Student: The target is an archaeal PaREP1/PaREP8 family protein from Thermoproteaceae.

Target sequence: MDIKYSREELALFASGYGVVTAIRQLAKTMASPAKCGVYISAVDMYRIAERLGIAAMPRNDRQWFFEEVMKTAFDAEKLPQLLAELRQLVKSRLEELSALTRQYPRSGRFLEWSLNRGQELLRRIDDVERAYMRFLSYKAKL

Starting binder: MSEEELKKKFKSIFKDFEDKEEVEDFLMILLKLFQQFMEDDDDGDDDDVMELFFKLLRRFLKHVAKDDKKARKIFDKLVELFKEFFKDLKKKQ

Predicted complex (target, then binder):
Amino acid sequence: MDIKYSREELALFASGYGVVTAIRQLAKTMASPAKCGVYISAVDMYRIAERLGIAAMPRNDRQWFFEEVMKTAFDAEKLPQLLAELRQLVKSRLEELSALTRQYPRSGRFLEWSLNRGQELLRRIDDVERAYMRFLSYKAKL
Amino acid sequence: MSEEELKKKFKSIFKDFEDKEEVEDFLMILLKLFQQFMEDDDDGDDDDVMELFFKLLRRFLKHVAKDDKKARKIFDKLVELFKEFFKDLKKKQ
């Protein structure tokens, strides 16, 4: 397999720049229910961090807090476990929405937007995981 | 304001709409979502929760209202109604 990246690009990937960029994008989307269709509280993230032994202090800026927890997990080599917890949380929120569409079928279609945005949020989580796997791959080459 | 008062005022706002079962189902969806969000008791997040509610409400009104002017008038009434309901409910916690 041919190497597609310059030395500068490989050094950038090995630095973790791609992971931090993906974390920032995920935190921004996750902190805006009007964008991601579901609500994830600072308490939700705090409890995940607590279960993983990640030091965290909830603050009133949820975007900042989410970003800091994920960066801390990255530095502590616990990012995959954090992403797995987040994925389960988002899936749980989506199942709650799906249950409402079944319980109230006359207006369930108005949750379709939220369900679609929440599925996109799952894909954003996958983006962070892919960036992390790439980081590990390039770090192993140096 | 009680949940019963909310339901009565909500239905009154939509009294001229054909599909009253659709309107009632939508109200119940919003109330169930609100109950879920209130369990977290997060002081910093009320505006974000309300923005989601307003987004869903705007999408609903775009579907059921025939006239943008009427839809805006109804939206403004509902925003005020739900803000009052959520404020009163939060005080009682």

All structures and binding effects here are computed predictions, not experimental findings.

Following F26->W, M28->L and D42->P, how does the binder compare with the starting design?

Tutor: It is predicted to bind far worse. Originally, the binder's helix 2 rests F26 against target S107 and F110, and M28 against target Y104, while its loop residue D42 hydrogen-bonds to the backbone of target A42. The variant cannot be placed reliably, so the cause is unclear. The start remains our reference, the best design so far.

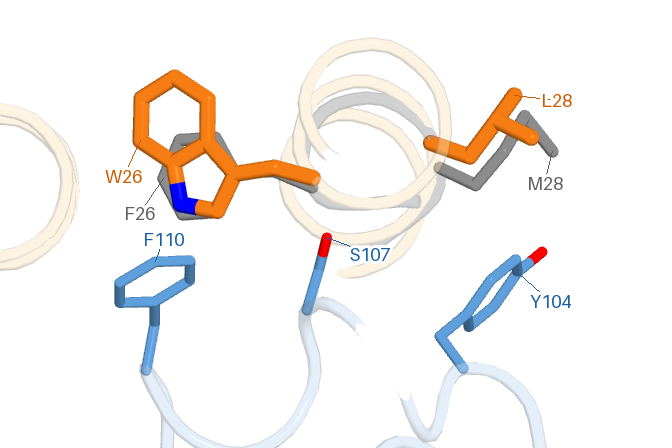
F26->W and M28->L near target Y104, S107 and F110, with old side chains gray, new ones orange and target residues blue. Only one of the repeated predictions is pictured each time, with dashes for its possible hydrogen bonds; the text follows the consensus of the predictions, so the two can differ.

Student: Do D25->L, K32->L and F60->M make the binder less effective?

Tutor: Yes, far less, by prediction, and no dependable pose emerges. Leucine's side chain cannot reproduce binder D25's hydrogen bond to the backbone of target R106. Binder K32 also lay against target L100 and Y104, and F60, in binder helix 3, against target F110, so any of these substitutions could matter.

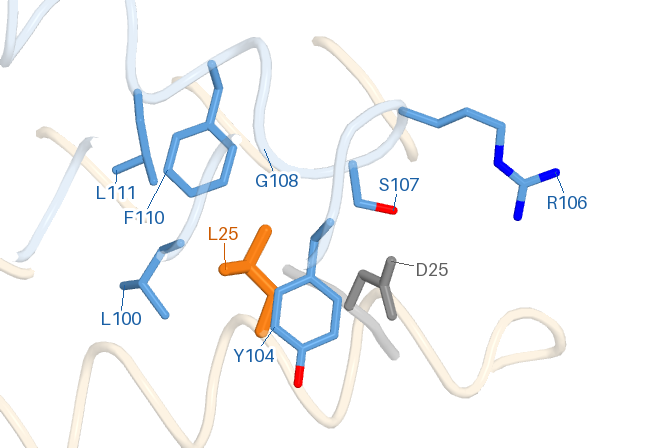
D25->L near target Y104, R106 and S107.

Student: With M28->Y, D42->W, D45->Y and H63->I, would it hold on more firmly?

Tutor: No, the modelled hold is much weaker, and its placement uncertain. In the reference, binder loop residue D45 forms a salt bridge with target R62, and binder H63 hydrogen-bonds to target R109. Removing those polar groups may contribute.

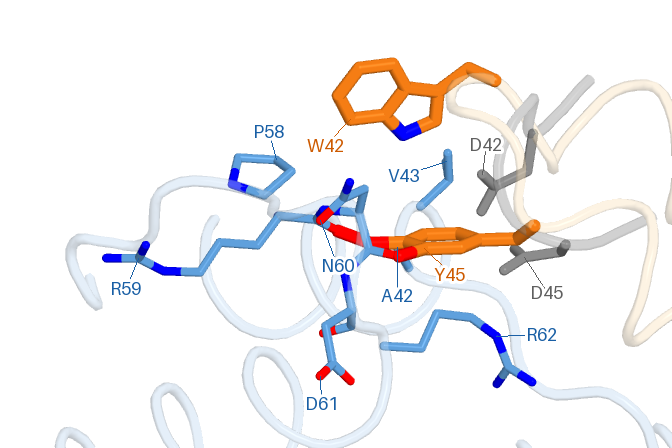
D45->Y and D42->W near target A42, V43 and R62.

Student: After E21->L, D48->E and F60->I, how does binding compare?

Tutor: It is predicted to be far worse. Leucine lacks the charge that paired binder E21 with target R106, glutamate lengthens the acid facing target R62, and isoleucine removes the ring beside target F110. Without a trustworthy pose, these are only candidate explanations.

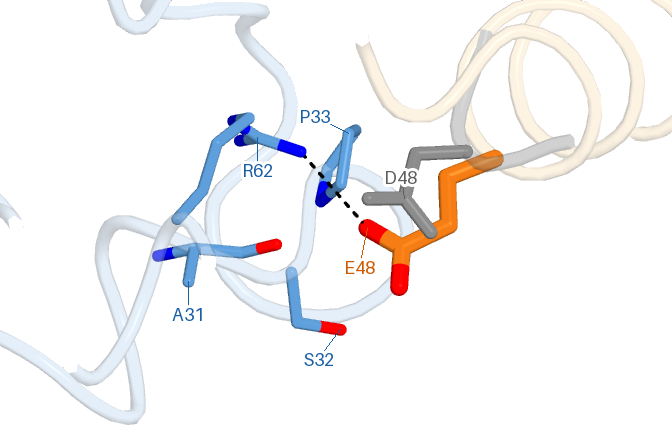
D48->E near target P33 and R62.

Student: Do E22->V and D25->E render the binder less effective?

Tutor: No, more effective in the predictions. On binder helix 2, E25 keeps its predecessor's contacts and adds a salt bridge to target R106 and a hydrogen bond to the backbone of target S107, plausibly through its longer reach. Binder V22 still touches target R106 and S107, but gives up the R109 salt bridge and F110 contact. Both substitutions enter the reference, with credit undivided.

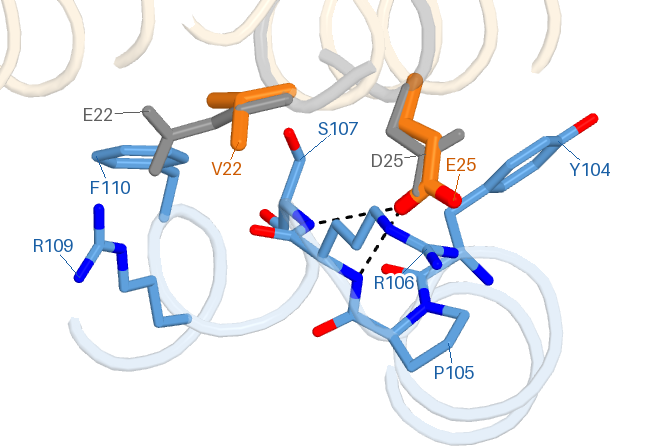
D25->E and E22->V near target R106, S107 and R109.

Student: Would V22->Y, Q36->N, F37->V and K55->W give a firmer hold?

Tutor: No, a far weaker one is expected. The replaced binder residues touched target R106, E96, Y39 and W113, respectively. No convincing arrangement emerges to show what their replacements do.

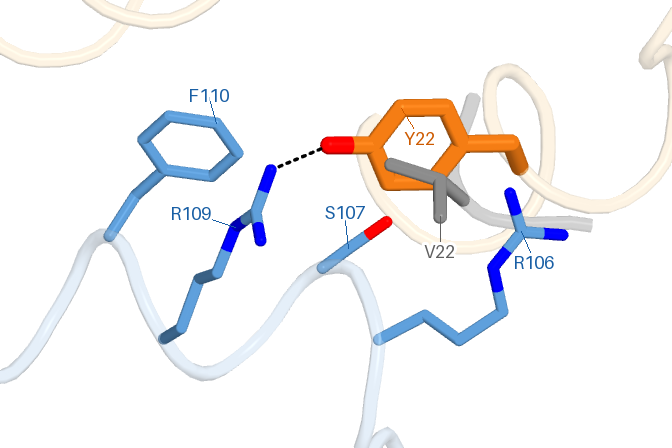
V22->Y near target R106, S107 and F110.

Student: Following D40->Y, R59->V and H63->D, how does the binder fare?

Tutor: It is predicted to bind better. Binder Y40, on helix 2, only grazes the target but removes a negative charge near target D44. On binder helix 3, V59 meets target F110 where arginine met W113, and D63 forms a salt bridge with target R109. Better charge matching is a reasonable inference. All three are carried forward.

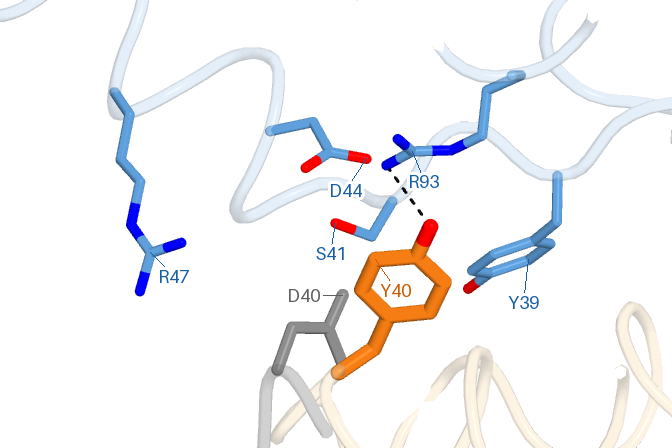
D40->Y near target Y39, D44 and R93.

Student: Do L33->V, Q36->M and D45->G weaken binding?

Tutor: Yes, computed binding is weaker. The binder's shorter V33 scarcely reaches target L100, and its G45 loses the salt bridge to target R62 and hydrogen bond to target Y39. Closer contacts from binder M36 and Y40 to target E96 apparently do not compensate.

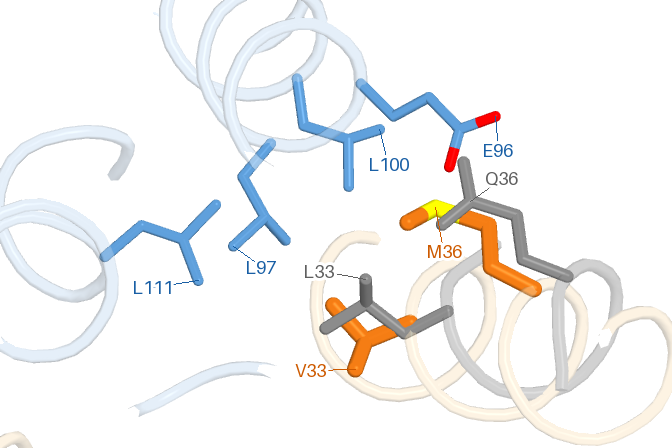
L33->V and Q36->M near target E96, L97 and L100.

Student: Would the binder grip more tightly with V22->F, F37->R and V49->M?

Tutor: No, its predicted grip is much looser. Binder F22 and M49 retain their target partners, but R37 loses the contact that phenylalanine made with target Y39. Trading an aromatic ring for a charge may be costly there, though binder E21 and E25 also lose packing against target R106.

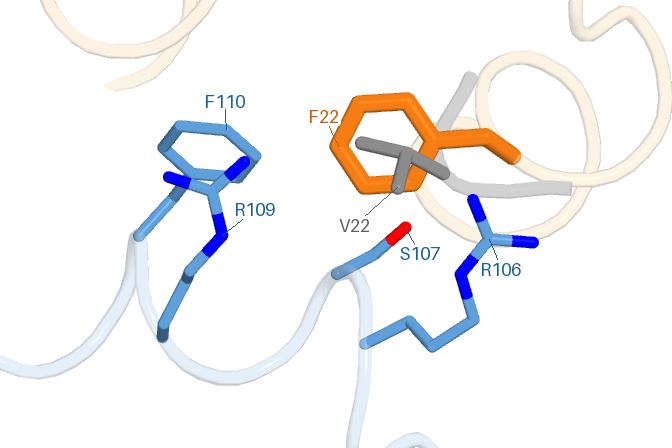
V22->F near target R106, S107 and F110.

Student: How does a variant with E25->D and F60->Y compare?

Tutor: It binds far worse in the model. The binder's shorter D25 loses the hydrogen bond to the backbone of target S107. Binder Y60 bonds to that serine and stays against target F110, but binder V22 loses its contact with that ring. A new hydrogen bond evidently does not guarantee a gain.

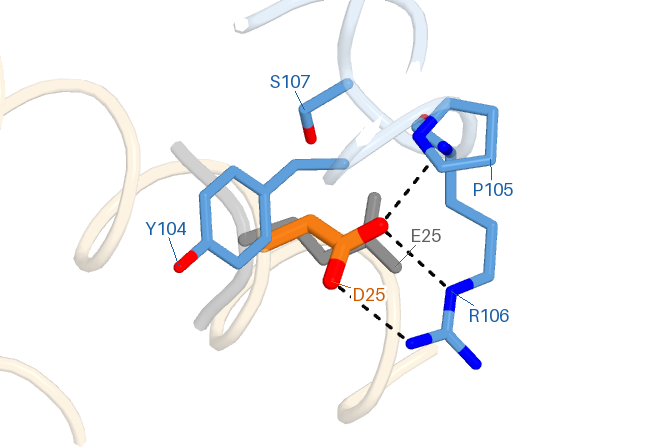
E25->D near target Y104, R106 and S107.

Student: Do D45->I, D48->Y and F60->I make it less effective?

Tutor: Yes, far less, according to the prediction. Both binder acids that paired with target R62 are gone, and binder I45 and I60 find no lasting partner. Although binder Y48 hydrogen-bonds to the backbone of target G37, the pose shifts, and binder V49 and L52 lose their contacts with target Y39, P33 and G37.

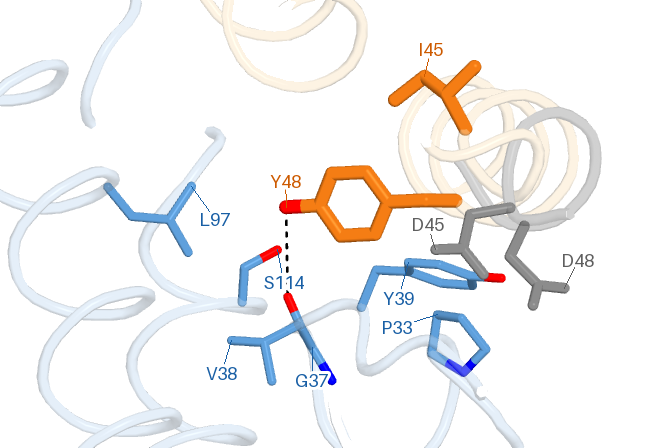
D48->Y and D45->I near target P33, G37 and Y39, with the old binder laid onto the new pose.

Student: With D45->E, V59->I, A71->R and V79->A, would it hold more firmly?

Tutor: Yes, a firmer hold is predicted. Binder E45 preserves the salt bridge to target R62 while letting go of target Y39. The larger I59 in the binder spans target F110 and W113, an aromatic patch that should suit a nonpolar side chain. Binder positions 71 and 79, in helix 4, make no stable target contact before or after, so contacts cannot explain their part. All four join the reference.

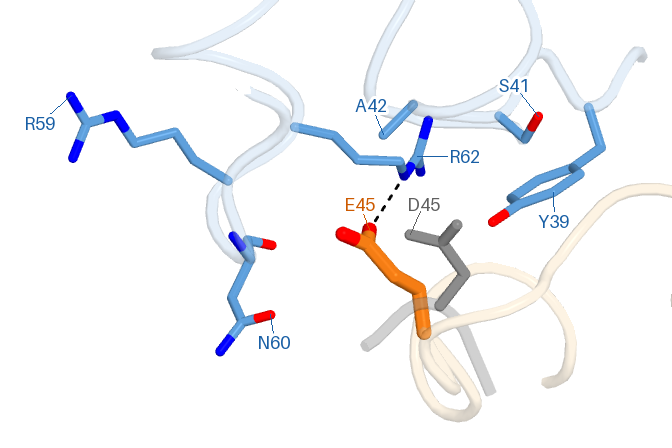
D45->E near target Y39 and R62.

Student: Following E21->K, K32->N, F60->E and F86->L, how does it compare?

Tutor: Predicted binding is far worse, and the pose moves. Binder K21 puts a positive charge beside target R106, replacing a salt bridge. Binder N32 no longer reaches target Y104, and binder E60 sets an acid against the target's nonpolar F110. Binder position 86 stays off the interface.

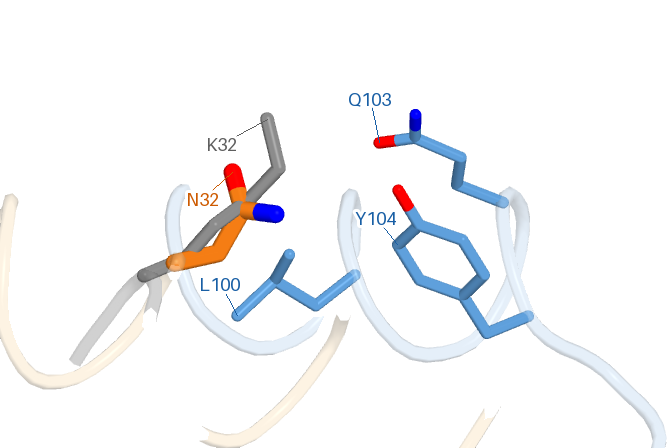
K32->N near target L100, Q103 and Y104.

Student: Do E25->D, F26->A, M28->R and D42->E reduce binding?

Tutor: Yes, it is expected to fall. Binder D25 loses the backbone hydrogen bonds to target R106 and S107, and binder A26 lacks the ring that met target F110. Those losses may outweigh gains such as binder E42's salt bridge to target R47. Binder R28 still touches target Y104.

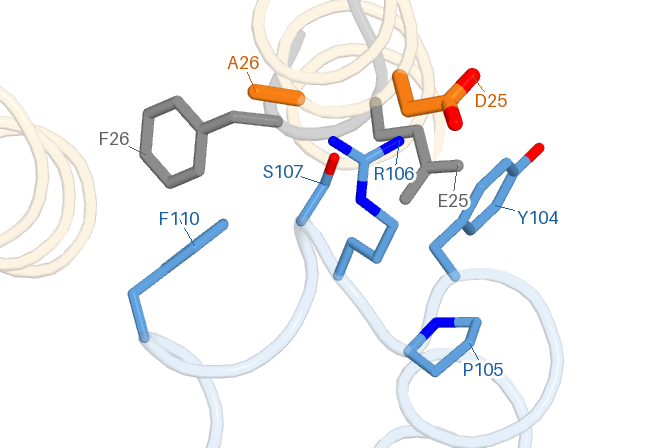
E25->D and F26->A near target R106, S107 and F110.

Student: Would D19->T, E25->T and F60->T tighten the hold?

Tutor: No, the computed hold is far weaker, with no reliable pose. Binder D19 only brushed target R106, so the likelier costs are E25's reach to the target backbone and F60's ring against target F110, neither of which threonine supplies.

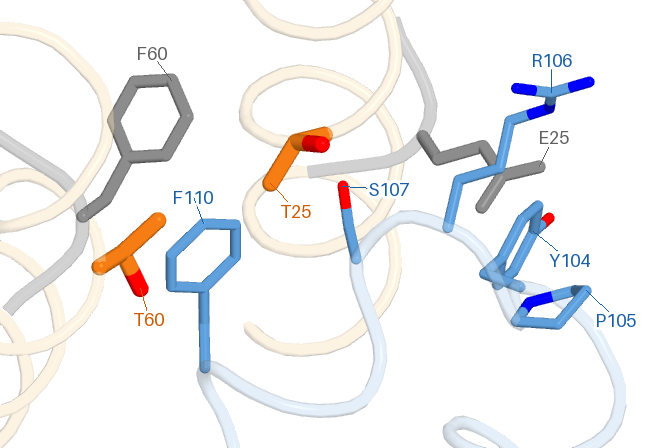
E25->T and F60->T near target R106, S107 and F110, with the variant laid onto the earlier design's pose.

Student: After V22->Q, M28->W, D43->Y and I59->K, how does it compare?

Tutor: It is predicted to bind worse. Binder K59 keeps target W113 but loses F110, which may matter. Yet binder Q22 adds a hydrogen bond to the backbone of target R106, W28 stays against target Y104, and Y43 gains target V43 and P58, so the contacts do not fully explain the decline.

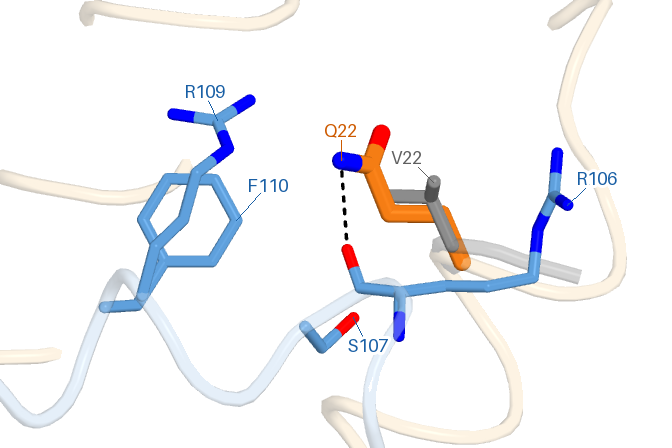
V22->Q near target R106, S107 and F110.

Student: Which design is best overall?

Tutor: The one carrying E22->V, D25->E, D40->Y, D45->E, R59->I, H63->D, A71->R and V79->A. It is predicted to bind far better than the start, with a confidently modelled interface.

Final binder: MSEEELKKKFKSIFKDFEDKEVVEEFLMILLKLFQQFMEYDDDGEDDDVMELFFKLLRIFLKDVAKDDKKRRKIFDKLAELFKEFFKDLKKKQ

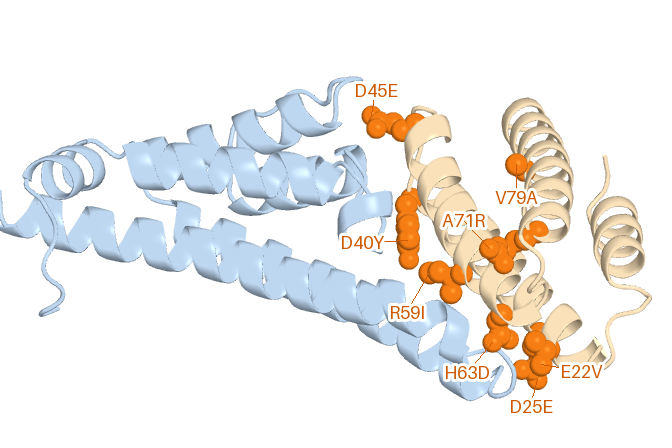
The final complex, with the target pale blue, the binder pale orange and side chains that differ from the start as orange spheres.

Student: What does this target want from a binder?

Tutor: The predictions favor acids facing its arginines: binder positions 21 for target R106, 45 and 48 for target R62, and 63 for target R109. At binder position 25 they favor glutamate, long enough to reach the backbone of both target R106 and S107.

They also favor nonpolar cover for the target's rings and leucines. Binder V22, F26, I59 and F60 surround target F110, with the isoleucine also reaching target W113. Binder M28, I29, L33 and L56 cover target Y104, L100 and L111, while binder F37, Y40 and V49 meet target Y39.

Substitutions always come in groups here, so each preference is an inference. Still, every variant replacing binder F60 is predicted to bind far worse. The predictions also argue against shortening binder residue 25, removing the rings at 26 or 37, dropping the acid at 45, or placing like charges beside target R106 or D44.